Engineer: The target is acylphosphatase from Listeria monocytogenes serotype 4b, with this sequence: MARDTAILRVTGFVQGVGFRYTTKHVAYKYDISGTVKNLDDGSVEIHAIAEEENLNKFIDAIKKGPSPGCRIEHVYIYKGAPVEERKTFDIVY

The starting design is a 77-residue minibinder: SNLKKVAEAVEYVKILSKYIKDQEELVNVILSLHKIFIEQGLEWYGLLFMDKADDVLHEAGMKFTEEDFEKVEEMLQ

This is the structural model for those sequences.
Amino acid sequence: MARDTAILRVTGFVQGVGFRYTTKHVAYKYDISGTVKNLDDGSVEIHAIAEEENLNKFIDAIKKGPSPGCRIEHVYIYKGAPVEERKTFDIVY
Amino acid sequence: SNLKKVAEAVEYVKILSKYIKDQEELVNVILSLHKIFIEQGLEWYGLLFMDKADDVLHEAGMKFTEEDFEKVEEMLQ
């Protein structure tokens, strides 16, 4: 019943390398709701809502680099952050 | 190379986007190209193609629907 939230900020070589689409694919697999967005500073911001186990699996997948073309430098994780409720996981601009 | 195949597929979509103004029609071409990558075992290159094709759709004022993403996920299973 309870849904957990997190905001992830992913830095590195993470834009233009299929990262947003790979992230959406992983989110679909773990029943994650939320968003993924390319930020102007070259990082990617992810908002995620899911049951605790699925959220943890999603975060682990992001840390490992879901796309072969990306190079992750850091993943900053803000668990419990306020995330707007959604039913889907969307790429936003 | 597989990256060259992605670039060629994206260019094809860009050219078609100048002539195909029906979103469903253009998306069906994109999904057909994605399916070719999947059939060749090139899952990551297919997702890279989808990411770039999304940019082409956005520039044309179009977007994938959730139903379109469901089709992509079905192909990946």

How does it sit on the target?

Analyst: All structures and binding effects here are computed predictions, not measurements. The binder mainly uses its third and fourth helices. Its M50, D51, D54, F64 and F69 gather around target Y21, while its D51 and D55 form salt bridges with target R20. Binder W44 and L48 meet target loops, and binder E73 lies against target H25 and Y28. Each replacement is made on the best design so far, the template.

Engineer: The first round changes F to W at position 69. What happens?

Analyst: Binder F69, in the fourth helix, rests against target Y21 and K24. Predicted affinity is essentially unchanged, so the template stays. Tryptophan touches the same residues, suggesting that its larger ring adds little.

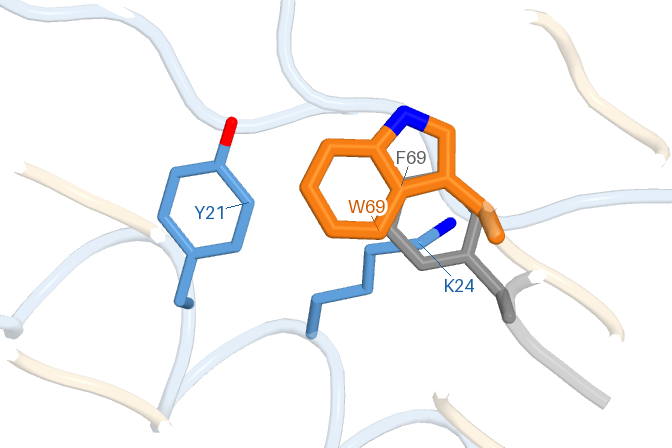
F to W at position 69 beside target Y21 and K24, with the old side chain gray, the new one orange and target residues blue. Dashes in these pictures mark polar contacts in a single prediction; a bond that most other predictions lack is treated as absent in the text.

Engineer: What about F to Y at position 64?

Analyst: F64 reaches target Y21 from a binder loop. The variant is a slightly poorer predicted binder and is set aside. Tyrosine still touches Y21, but its hydroxyl finds no partner on the target. The salt bridge from binder D55 to target R20 also disappears, which may explain the small cost.

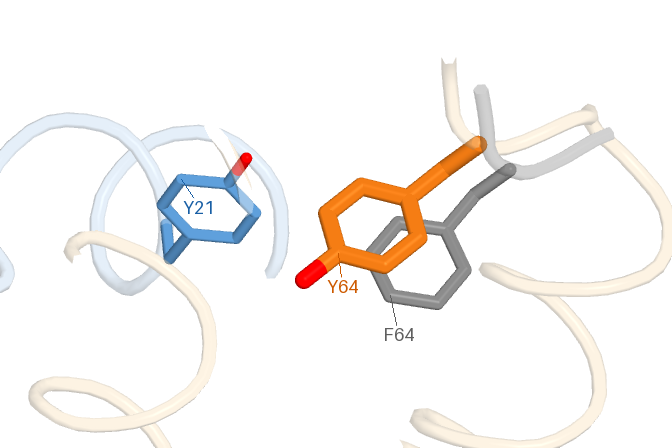
F to Y at position 64, with target Y21.

Engineer: And D to H at position 54?

Analyst: Binder D54, in the third helix, leans on target Y21 and hydrogen-bonds to it and to Y93. Predicted affinity rises, and H54 enters the template. Histidine lies against target Y21 and I91, with a backbone hydrogen bond to Y93. Nearby, binder D51 trades its hydrogen bond to the backbone of target G18 for bonds to the backbone of R20 and Y21. A ring probably suits this aromatic and aliphatic patch better than a small charged group.

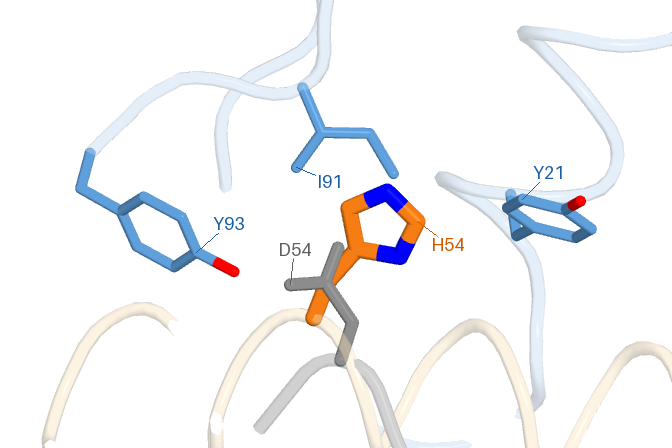
D to H at position 54, with target Y21, I91 and Y93.

Engineer: How does L to E at position 48 fare?

Analyst: L48, in the binder's third helix, makes a hydrophobic contact with target V17. The variant is predicted to bind far more weakly, so leucine stays. Glutamate touches target V17 and G18, while binder D51 loses its bond to the backbone of target R20. Placing a charge against valine probably costs hydration with little in return.

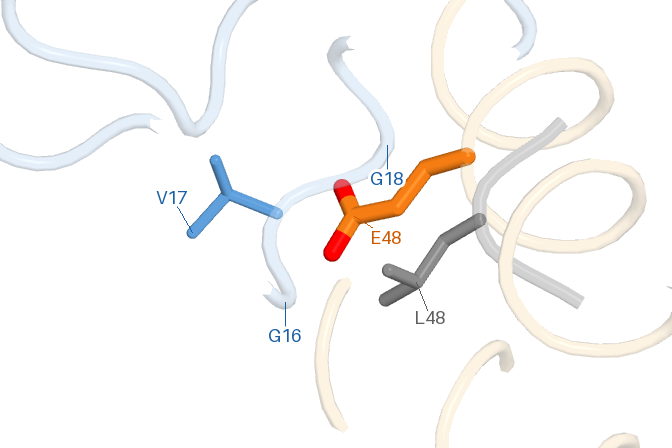
L to E at position 48, with target G16, V17 and G18.

Engineer: What does W to Y at position 44 do?

Analyst: Binder W44, also in the third helix, hydrogen-bonds to target S67 and covers P68 and G69. Predicted affinity holds about level, and the template keeps tryptophan. Tyrosine retains the P68 and G69 contacts and bonds to the backbone of target V17 instead, possibly an even trade.

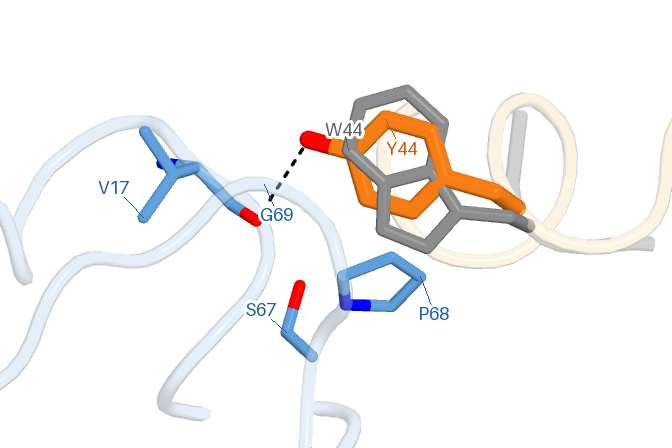
W to Y at position 44, with target V17, S67, P68 and G69.

Engineer: The next round changes E to Q at position 66. What follows?

Analyst: E66, in the binder's fourth helix, forms a salt bridge with target K24 and touches T88, but sits near the negatively charged target D90. The result is a better predicted binder, so Q66 joins H54 in the template. Glutamine hydrogen-bonds to K24 and still touches T88, and binder E70 now meets target Y28. The neutral amide likely relieves repulsion from D90 while remaining a polar partner for the lysine.

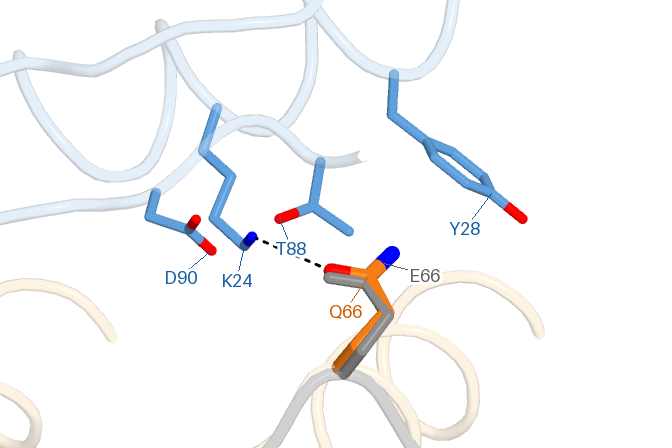
E to Q at position 66, with target K24, Y28, T88 and D90.

Engineer: And Q to D at position 66?

Analyst: Binder Q66 has that hydrogen bond to target K24 and the contact with T88. Predicted affinity falls sharply, and glutamine is retained. Aspartate keeps T88 but loses K24 and returns a negative charge to the vicinity of D90. It seems to carry glutamate's repulsion without the reach for a compensating salt bridge.

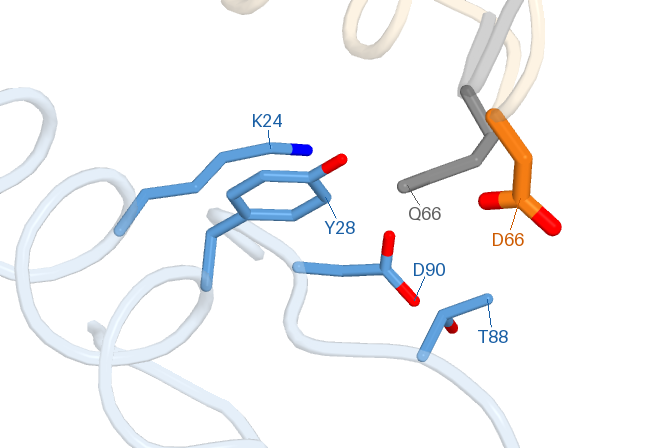
Q to D at position 66, with target K24, Y28, T88 and D90.

Engineer: What comes of M to H at position 50?

Analyst: Binder M50 presses against target Y21 from the third helix. This is a much poorer predicted binder, so methionine remains. The variant cannot be placed reliably on the target, leaving no new contacts to interpret. A rigid, polar ring may be a poor substitute for a flexible, hydrophobic chain.

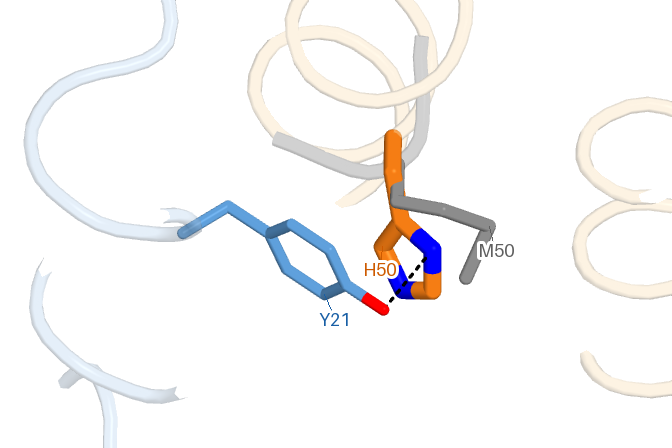
M to H at position 50, with target Y21.

Engineer: What about W to Y at position 44 on the current template?

Analyst: Binder W44 still bonds to target S67 and covers P68 and G69. The variant is predicted to bind more tightly, and the template now carries Y44, H54 and Q66. Tyrosine again touches P68 and G69 and bonds to the backbone of target V17. This replacement was neutral before Q66 arrived, so context may matter, but the contacts do not explain the difference.

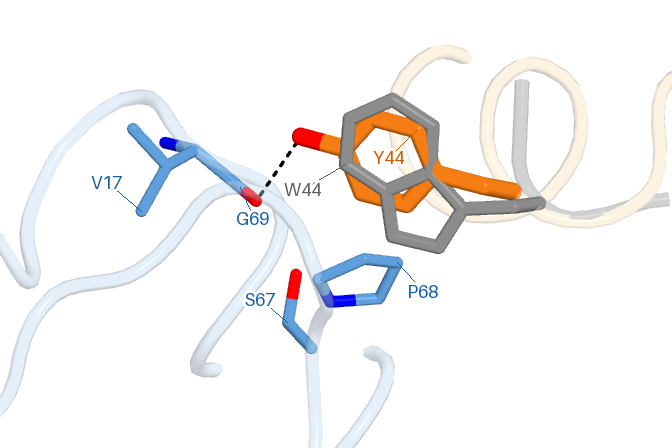
W to Y at position 44, with target V17, S67, P68 and G69.

Engineer: How does F to L at position 69 turn out?

Analyst: In this template, binder F69 spans Y21, K24, H25 and Y28 along the target helix. Predicted affinity falls steeply, and F69 is kept. No trustworthy bound arrangement emerges for leucine. Since tryptophan was tolerated earlier, this site probably needs a broad aromatic surface that leucine cannot supply.

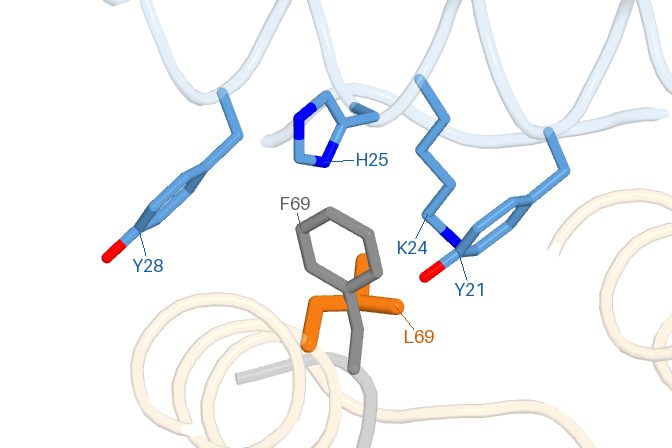
F to L at position 69, with target Y21, K24, H25 and Y28.

Engineer: And Y to T at position 44?

Analyst: Binder Y44 bonds to the backbone of target V17 and rests on P68 and G69. The variant is predicted to bind about as tightly, leaving the template unchanged. Threonine keeps only the P68 contact, which suggests that neither the ring nor its hydrogen bond is essential.

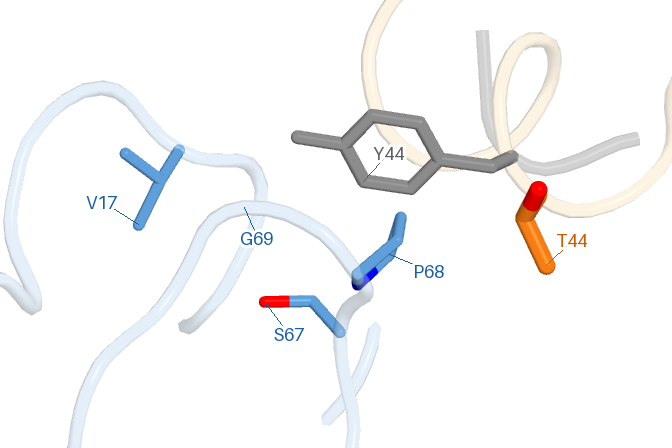
Y to T at position 44, with target V17, S67, P68 and G69.

Engineer: What happens with M to W at position 50?

Analyst: Binder M50 sits against target Y21. With tryptophan, the design is predicted to bind far more weakly and is dropped. The new ring still touches Y21, but binder D51 and H54 lose their packing against it, and D51 loses its bond to the backbone of target R20. The added bulk appears to displace its neighbours.

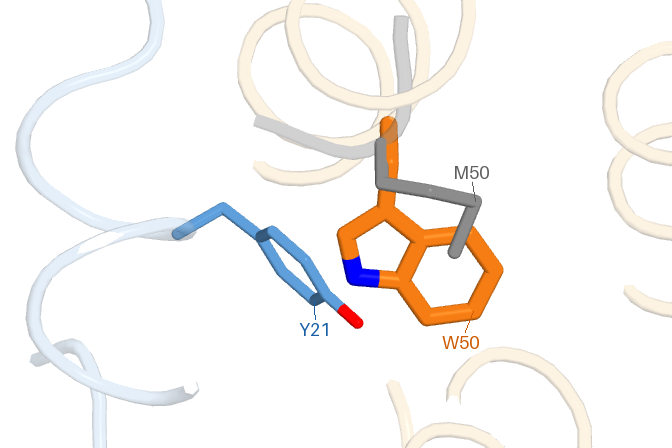
M to W at position 50, with target Y21.

Engineer: And M to F at position 50?

Analyst: The starting point is again binder M50 against target Y21. Predicted affinity falls a long way, so the template keeps methionine. Phenylalanine contacts Y21, but binder H54 shifts from target Y21 toward Y93, and binder D51 again loses its bond to the backbone of target R20. All three rings fare badly here, suggesting that the space suits a slender, flexible chain.

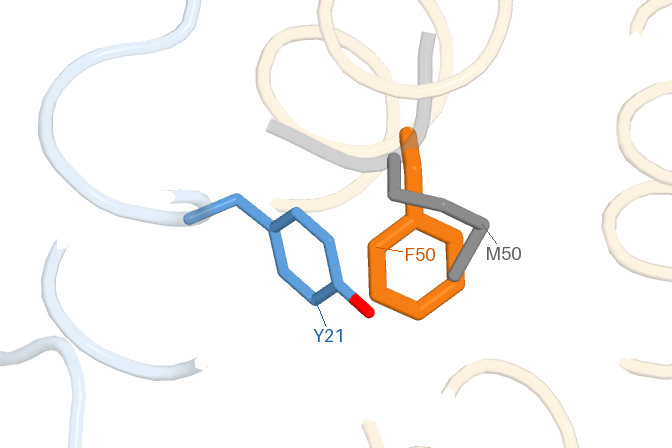
M to F at position 50, with target Y21.

Engineer: What does Y to D at position 44 give?

Analyst: Binder Y44 touches target P68 and G69 and bonds to the V17 backbone. The variant is a comparable predicted binder, and tyrosine stays. Like threonine, aspartate touches only P68. The position may be exposed enough for a charge to remain hydrated.

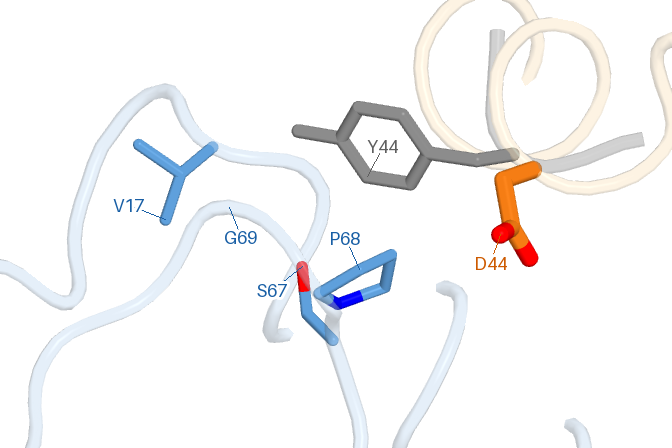
Y to D at position 44, with target V17, S67, P68 and G69.

Engineer: Which design is best overall?

Analyst: The template with W to Y at position 44, D to H at position 54 and E to Q at position 66. It is a far better predicted binder than the start, and its interface is modelled with confidence. Its sequence is: SNLKKVAEAVEYVKILSKYIKDQEELVNVILSLHKIFIEQGLEYYGLLFMDKAHDVLHEAGMKFTQEDFEKVEEMLQ

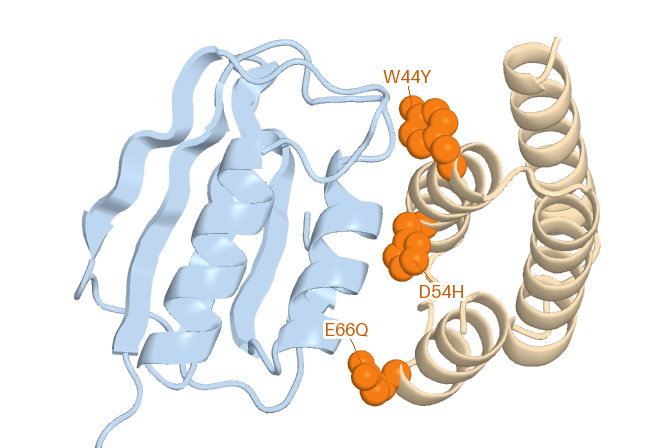
The final complex, with the target pale blue, the binder pale orange and side chains that differ from the start as orange spheres.

Engineer: So what does this target want from a binder?

Analyst: The predictions favor a close fit around target Y21. On the binder, that means flexible methionine at 50, histidine at 54 reaching to target I91, and an aromatic ring at 69 along the target helix. They also favor hydrophobic leucine at 48 against target V17 and neutral glutamine at 66 near target D90. Glutamine's bond to target K24 is absent from the final model, so removing the charge may be what counts.

Binder D51 and D55 pair with target R20, and binder E73 bonds to target H25, though no round tests those positions. Binder position 44 is permissive, with threonine and aspartate about matching tyrosine. The replacements to avoid are rings at 50, negative charge at 48 or 66, leucine at 69 and, more mildly, tyrosine at 64.